# A Nanobody on the Arginine-Rich Helix of Holo-ACP Synthase

Target, holo-[acyl-carrier-protein] synthase from a candidate division TA06 bacterium: MGITPKAGEEEIQVGIDLVEVGRVQRLIEKWGERFKRRVFTDGEIAFSETLKNKYQSYASRFCAKEALLKAIGTGLSHGVRWKDMEVVDDGRRKPSFSLEGRVAELVGERRVTLSLSHTSEYATAIVILS

Starting binder, a nanobody: QVQLQESGGGLVQAGGSLRLSCAASGNTDGILVMGWYRQAPGKEREFVASIDFEGRTNYADSVKGRFTISRDNAKNTVYLQMNSLKPEDTAVYYCAVSFTLFAGRTGGYGYWGQGTQVTVSS

Modelled complex:
């Protein structure tokens, strides 16, 4: 006798993403402030610009947001905006999301778990909605 | 917030060529990937080709060597040059764009055009 989960109930959603730091660096260099302001919050930009390895910081945050979009399955459609997702990193605790707007509505009351890792060349992120 | 307009479809004899165009308009800043899909009657929509903001391309095996995707970043327009057309290329061809990097061969596009018919007669 097997147990089948009910449709739409209690399913864990997962998104994983892997991004080359160099690709994000070239996006920022090619489109400058327009790209940064479209994708990143003021807080994310301010923090990243204080770092020696700022493009790694940008790539990690971009990667995290892509992983969340994969987990919810809508991409950047249905009113979802990049800046409605903020990666919060206060240096003392693991990174997390602050969500608003349409993406917050789609996530609802579910828990959002974020884990990040990187090398000098790649950033990766996993997002779990539970 | 993004509108896509395909053009260039039509009727062509096998062995012929067609060039499809798709212009993106509206809030187009930040489009990272553009692509083409097709759907023949009674079949699922399938990937044809994609091109990213740096010009990296991907092709379905069935069209590799015959089709070439390109883009004009200044015009936010993607093209599909289709050579050596075969009756099995007959389909509605759809343009798609994405503001993410993970869109491509496996999907993930947020915006789609209404399609243009390509018919290849034998």
């Amino acid at each position: 006798m097997g147990i089948t989960p009910k449709a739409g109930e209690e399913e864990i959603q997962v998104g994983i993403d892997l991004v080359e730091v160099g690709r994000v660096q070239r996006l920022i260099e090619k489109w400058g402030e327009r790209f940064k302001r479209r994708v990143f919050t003021d807080g994310e930009i301010a923090f990243s610009e204080t770092l020696k390895n700022k493009y790694q910081s940008y790539a990690s945050r971009f990667c995290a947001k892509e992983a969340l979009l994969k987990a919810i399955g809508t991409g950047l459609s249905h009113g979802v905006r990049w800046k409605d997702m903020e990666v919060v990193d206060d240096g003392r605790r693991k990174p997390s999301f602050s969500l608003e707007g349409r993406v917050a509505e789609l996530v609802g009351e579910r828990r959002v778990t974020l884990s990040l890792s990187h090398t000098s060349e790649y950033a990766t992120a996993i997002v779990i909605l539970s | 917030q993004v509108q896509l307009q395909e053009s260039g479809g039509g009727l062509v004899q096998a062995g012929g060529s067609l060039r499809l165009s798709c212009a993106a308009s509206g809030n187009t800043d930040g489009i990272l990937v553009m692509g083409w899909y097709r759907q023949a009657p009674g079949k699922e929509r399938e990937f044809v080709a994609s091109i990213d903001f740096e010009g990296r391309t991907n092709y379905a095996d069935s069209v590799k060597g015959r089709f070439t995707i390109s883009r004009d970043n200044a015009k936010n327009t993607v093209y599909l040059q289709m050579n050596s057309l075969k009756p099995e290329d007959t389909a509605v061809y759809y343009c798609a764009v994405s503001f993410t990097l993970f869109a491509g061969r496996t999907g993930g596009y947020g915006y789609w055009g209404q399609g243009t018919q390509v018919t290849v007669s034998s």

Both chains are numbered sequentially as shown. The target enzyme attaches the phosphopantetheine arm to acyl carrier protein.

## The site

The target offers a helix rich in arginine (Arg23, Arg26, Arg34, Arg38) with greasy Leu27, Trp31 and Phe35 among the charges. Beside it lie Phe62, Glu66, Leu69 and Lys70, then a loop around Leu76. Asp17 and Glu20 add negative charge.

In the starting model, the binder's CDR1 and CDR2 face the arginine helix with Asp29, Leu32, Asp52, Phe53, Glu54 and Arg56. Its CDR3 brings Phe99, Thr100, Leu101 and Phe102 to the rest.

Every ranking here, like every structure, is a computer prediction; nothing has been measured. Each trial mutates the incumbent, the best design so far. Place your bet before each outcome.

## CDR3 beside the Leu76 loop

Trial 1 takes glycine 110 to glutamate. In the binder's CDR3, Gly110 only grazes the target's Ser77. The mutation ranks better and becomes the incumbent. Glu110 now lies against Gly75, Leu76 and Ser77, and its side chain hydrogen-bonds to the backbone of Leu76. A longer, polar side chain probably gives this loop something to hold.

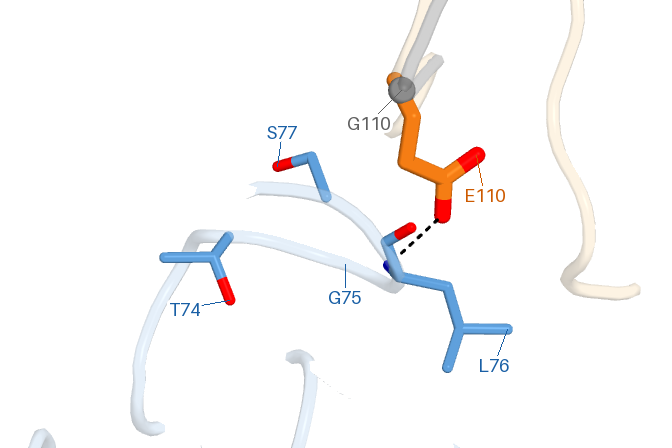
Glycine 110 to glutamate, old side chain gray and new one orange, with target residues Thr74, Gly75, Leu76 and Ser77 in blue. In every panel, a dashed line is a polar contact in that particular model; the text follows the consensus of the predictions, so the two can differ.

Trial 2 pairs phenylalanine 99 to isoleucine with glutamate 110 to proline. Phe99 rests on the target's Leu76; Glu110 holds the same loop. Computed binding goes far down, and the incumbent stays. Ile99 now touches Trp82 instead, while Pro110 keeps Leu76 and Ser77. Proline cannot make the glutamate's side-chain hydrogen bond, a likely part of the loss, though the two mutations are not separated.

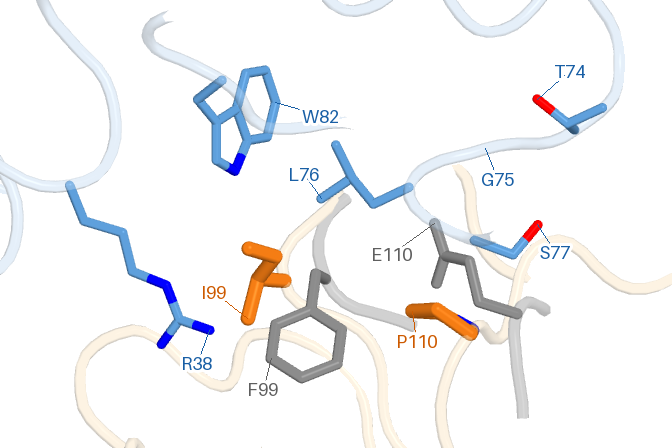
Phenylalanine 99 to isoleucine and glutamate 110 to proline, near target residues Leu76, Ser77 and Trp82.

## CDR2 on the arginine helix

Trial 3 combines aspartate 52 to glutamate and phenylalanine 53 to leucine. Asp52 forms a salt bridge with the target's Arg23, and Phe53 sits against Leu27 and Trp31. The pair ranks worse, so the incumbent holds. Yet Glu52 keeps the salt bridge and Leu53 keeps both neighbors. The contacts don't explain the drop; losing an aromatic ring beside Trp31 may contribute.

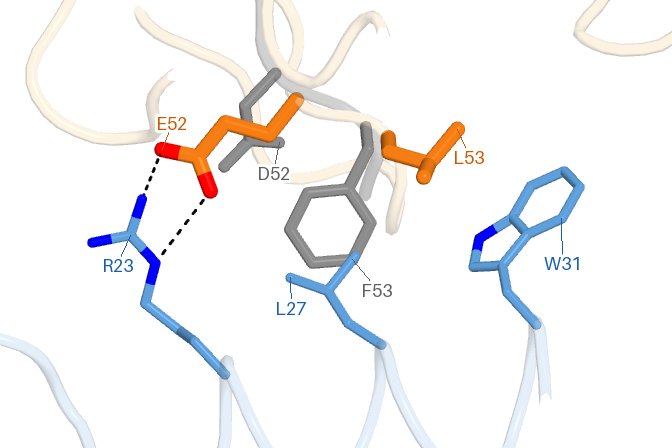
Aspartate 52 to glutamate and phenylalanine 53 to leucine, near target residues Arg23, Leu27 and Trp31.

Trial 4 changes phenylalanine 53 to glycine and leucine 101 to isoleucine. Phe53 covers Leu27 and Trp31. Leu101, in CDR3, reaches Arg23, Leu27 and Phe62, and its backbone hydrogen-bonds to Glu66. This one is strongly disfavored by the calculation, and the incumbent remains. The model gives no trustworthy placement for the variant, so new contacts can't be read. Glycine's missing side chain is a plausible cause; isoleucine's share is unknown.

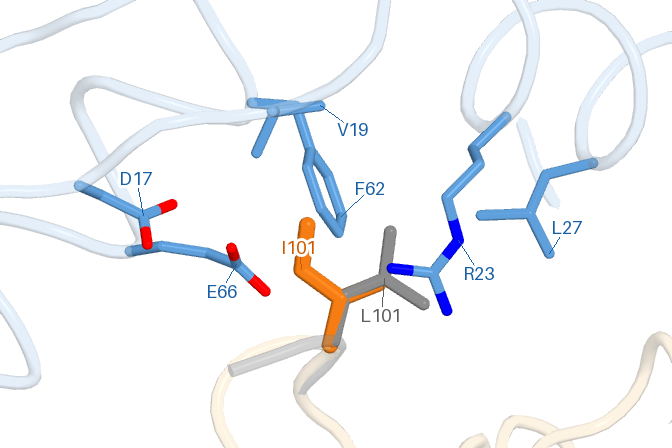
Leucine 101 to isoleucine, laid onto the earlier design's pose, near target residues Arg23, Leu27, Phe62 and Glu66.

Trial 5 joins aspartate 29 to asparagine with arginine 56 to serine. Asp29, in CDR1, makes salt bridges with Arg34 and Arg38. Arg56 pairs with the target's Glu20 but also crowds Arg23 and Arg26, which share its charge. Computed binding hardly moves, and the incumbent is kept. Asn29 retains a backbone hydrogen bond to Arg38; Ser56 has no lasting contact. Perhaps Arg56's attraction and repulsion roughly cancel, but the pair can't show that.

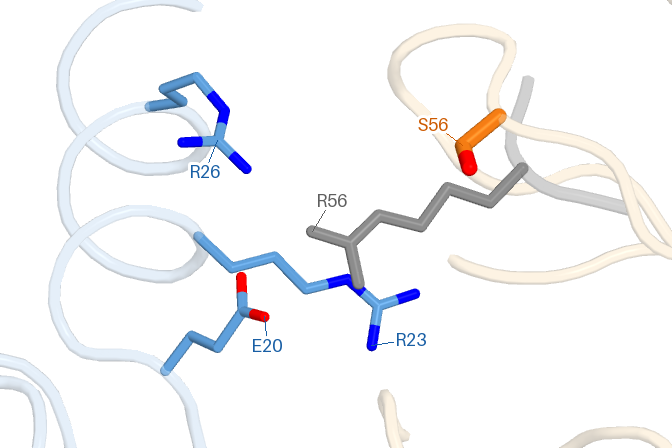
Arginine 56 to serine, near target residues Glu20, Arg23 and Arg26.

## Between the helix and the Leu76 loop

Trial 6 sets aspartate 29 to phenylalanine alongside glutamate 110 to glycine. Asp29 bridges Arg34 and Arg38; Glu110 grips the Leu76 loop. The result ranks about level with the incumbent, which stays. Phe29 lies on Trp31, Arg34 and Phe35, with its backbone still bonded to Arg38, while Gly110 only brushes Leu76 and Ser77. New aromatic contact may offset what is lost elsewhere.

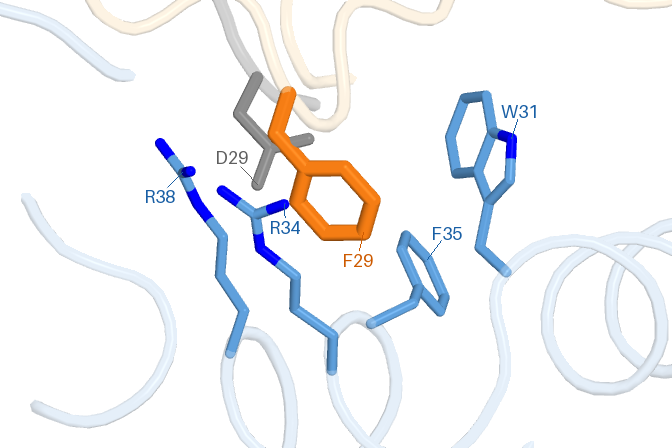
Aspartate 29 to phenylalanine, near target residues Trp31, Arg34, Phe35 and Arg38.

Trial 7 puts arginine 56 to serine together with glutamate 110 to glycine. Arg56 has its mixed surroundings of Glu20, Arg23 and Arg26; Glu110 has the Leu76 loop. The calculation disfavors the pair, and the incumbent survives. Ser56 holds nothing steadily, and Gly110 makes only slight contact. Since trial 1 isolates a gain from Glu110, its removal probably matters here; Arg56's share stays open.

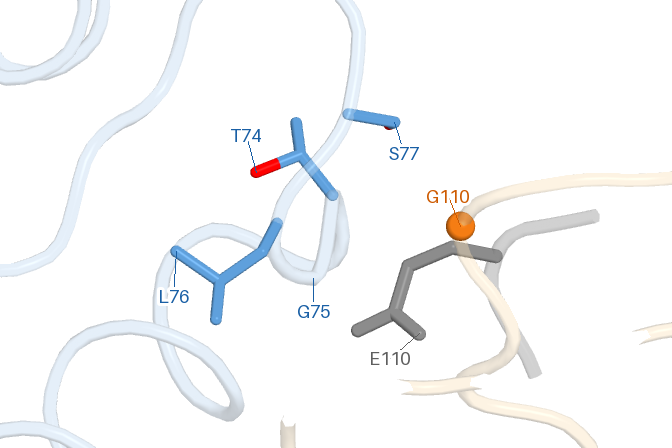
Glutamate 110 to glycine, near target residues Gly75, Leu76 and Ser77.

## The greasy patch from Leu27 to Phe62

Trial 8 couples glycine 30 to tyrosine with phenylalanine 53 to leucine. Gly30, in CDR1, skims Arg38, and Phe53 covers Leu27 and Trp31. It ranks worse; no change of incumbent. Tyr30 gains contact with Arg34, Phe35 and Arg38, and Leu53 keeps its partners. More contact fails to mean better computed binding, and the contacts don't say why.

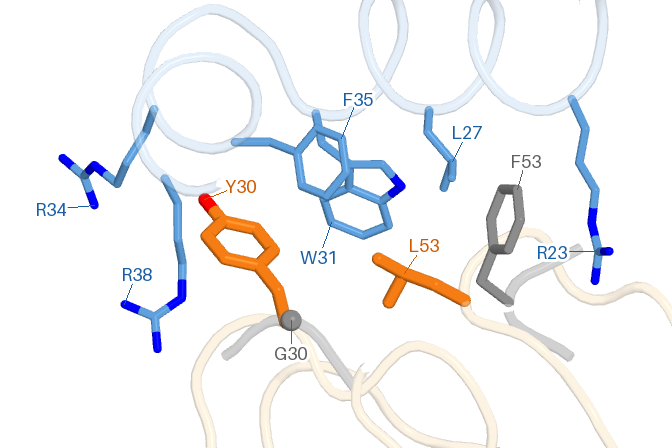
Glycine 30 to tyrosine and phenylalanine 53 to leucine, near target residues Leu27, Trp31, Arg34 and Phe35.

Trial 9 is leucine 32 to phenylalanine. Leu32, in CDR1, nestles against Leu27. Computed binding goes down, leaving the incumbent in place. Phe32 touches Leu27, Phe35 and Phe62, so the contact list grows again. The bulkier ring may fit at some cost that the contacts don't reveal.

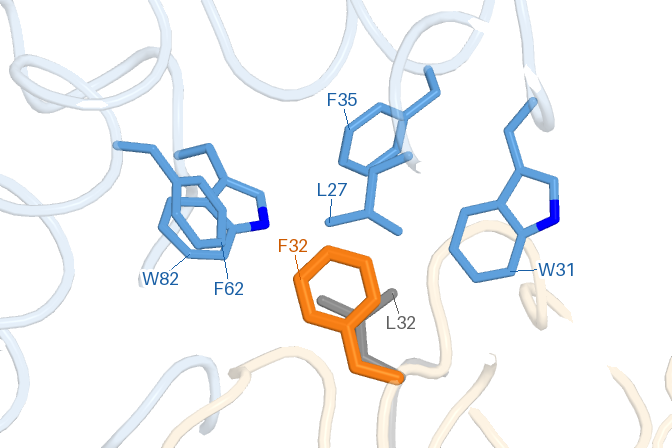
Leucine 32 to phenylalanine, near target residues Leu27, Phe35 and Phe62.

## CDR3 over Glu66 and Lys70

Trial 10 brings glycine 55 to aspartate and phenylalanine 102 to tyrosine. Gly55, in CDR2, has no steady target contact; Phe102 lies across Glu66, Leu69 and Lys70. The pair is favored by the calculation and becomes the incumbent. Tyr102 keeps all three neighbors, and Asp55 still touches nothing steadily. Tyrosine's added hydroxyl may suit these charged neighbors, but the credit can't be divided.

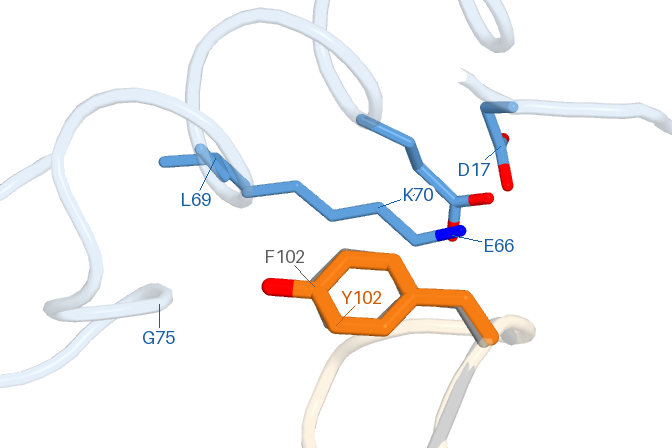
Phenylalanine 102 to tyrosine, near target residues Glu66, Leu69 and Lys70.

Trial 11 has leucine 101 to asparagine and glutamate 110 to glutamine. Leu101 fills the space by Leu27 and Phe62; Glu110 holds the Leu76 loop. The double mutant ranks far worse, and the incumbent stands. Asn101 hydrogen-bonds to Arg23 and still meets Phe62 but leaves Leu27, while Gln110 keeps only Leu76. A polar side chain in a greasy spot is a likely part of the trouble.

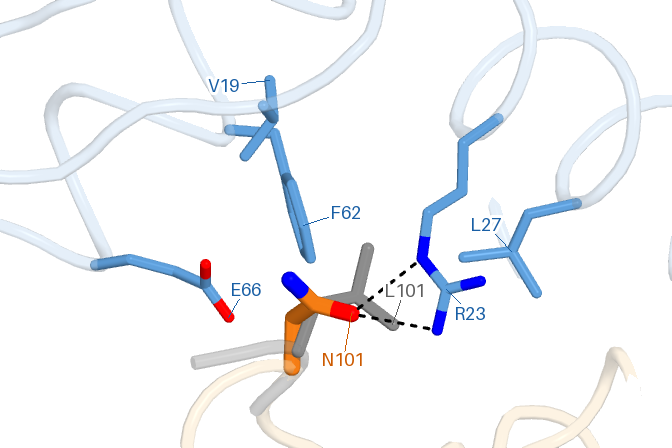
Leucine 101 to asparagine, near target residues Arg23, Leu27, Phe62 and Glu66.

Trial 12 turns tyrosine 102 to tryptophan. Tyr102 spans Glu66, Leu69 and Lys70. The mutation ranks worse, so the incumbent continues. Trp102 keeps Glu66 and Lys70 but not Leu69, perhaps because its larger ring system fits less well.

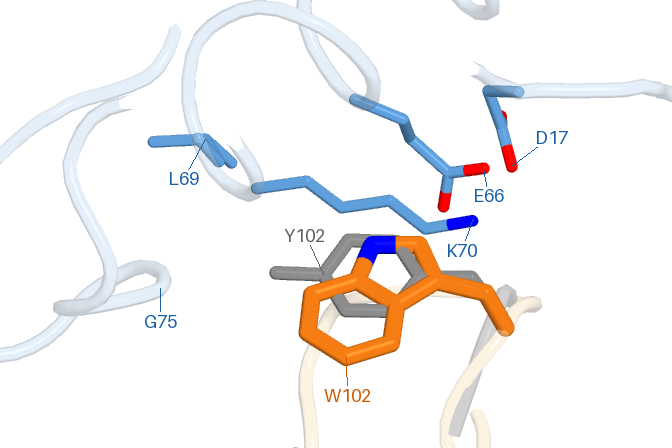
Tyrosine 102 to tryptophan, near target residues Glu66, Leu69 and Lys70.

Trial 13 tests tyrosine 102 to glutamate, at the same three target residues. Computed binding falls a long way, and the incumbent is unchanged. Glu102 keeps Lys70 but comes near Asp17, another negative charge. Repulsion and the lost aromatic ring probably both hurt.

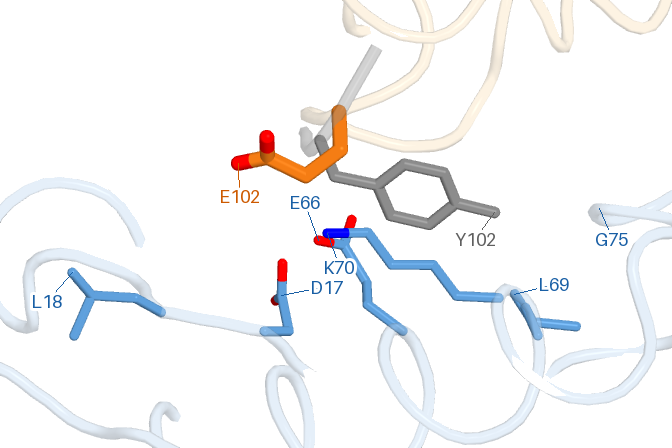
Tyrosine 102 to glutamate, near target residues Asp17, Glu66, Leu69 and Lys70.

## CDR1 toward Arg34 and Arg38

Trial 14 makes aspartate 29 to serine. Asp29 forms salt bridges with Arg34 and Arg38. The ranking barely shifts, and the incumbent stays. Ser29 hydrogen-bonds to both arginines, which may be enough to stand in for the charge.

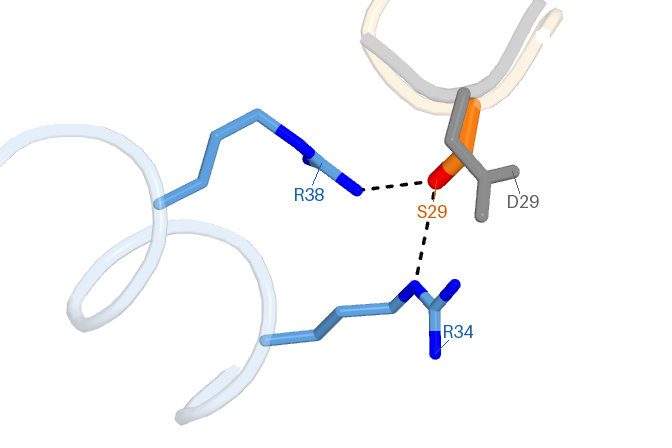
Aspartate 29 to serine, near target residues Arg34 and Arg38.

Trial 15 unites glycine 30 to phenylalanine with aspartate 52 to tryptophan. Gly30 grazes Trp31 and Arg38; Asp52 has its salt bridge with Arg23. The pair ranks better and becomes the incumbent. Phe30 spreads over Trp31, Arg34, Phe35 and Arg38, and Trp52 lies on Arg23. Aromatic rings suit both greasy and arginine surfaces, a likely reason, though neither mutation is tested alone.

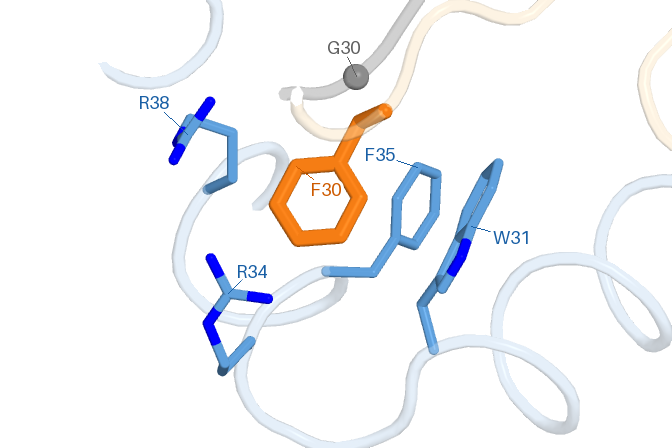
Glycine 30 to phenylalanine, near target residues Trp31, Arg34, Phe35 and Arg38.

## The overall best

The design from trial 15 is the overall best, and it ranks far better than the start. It carries Phe30, Trp52, Asp55, Tyr102 and Glu110.

Final binder: QVQLQESGGGLVQAGGSLRLSCAASGNTDFILVMGWYRQAPGKEREFVASIWFEDRTNYADSVKGRFTISRDNAKNTVYLQMNSLKPEDTAVYYCAVSFTLYAGRTGGYEYWGQGTQVTVSS

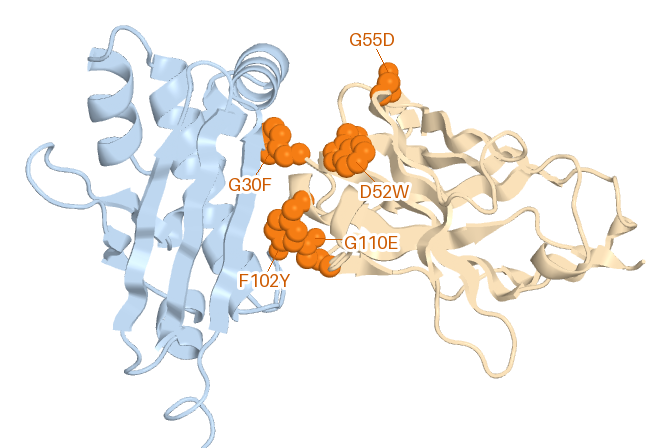
The whole final complex, target pale blue and binder pale orange, with side chains that differ from the start as orange spheres.

## What this target wants from a binder

The predictions favor aromatic cover on the arginine helix. Phe30 and Trp52 rise together, so their shares are unknown. Phe53 looks worth keeping: leucine or glycine there appears only in losing pairs. At position 32, leucine beats phenylalanine.

In CDR3, Leu101 should probably stay greasy, since both replacements sit in pairs that fall far. Position 102 favors tyrosine over tryptophan, and clearly over glutamate, which meets Asp17. Position 110 favors glutamate over glycine for the Leu76 loop; proline and glutamine fare badly, but only in company.

Position 29 is forgiving: serine alone matches aspartate, while asparagine and phenylalanine hold level within pairs. Arg56 remains unsettled.

What to avoid, then, is negative charge beside Asp17, polar groups in the Leu27 and Phe62 patch, and the assumption that more contacts mean better predicted binding.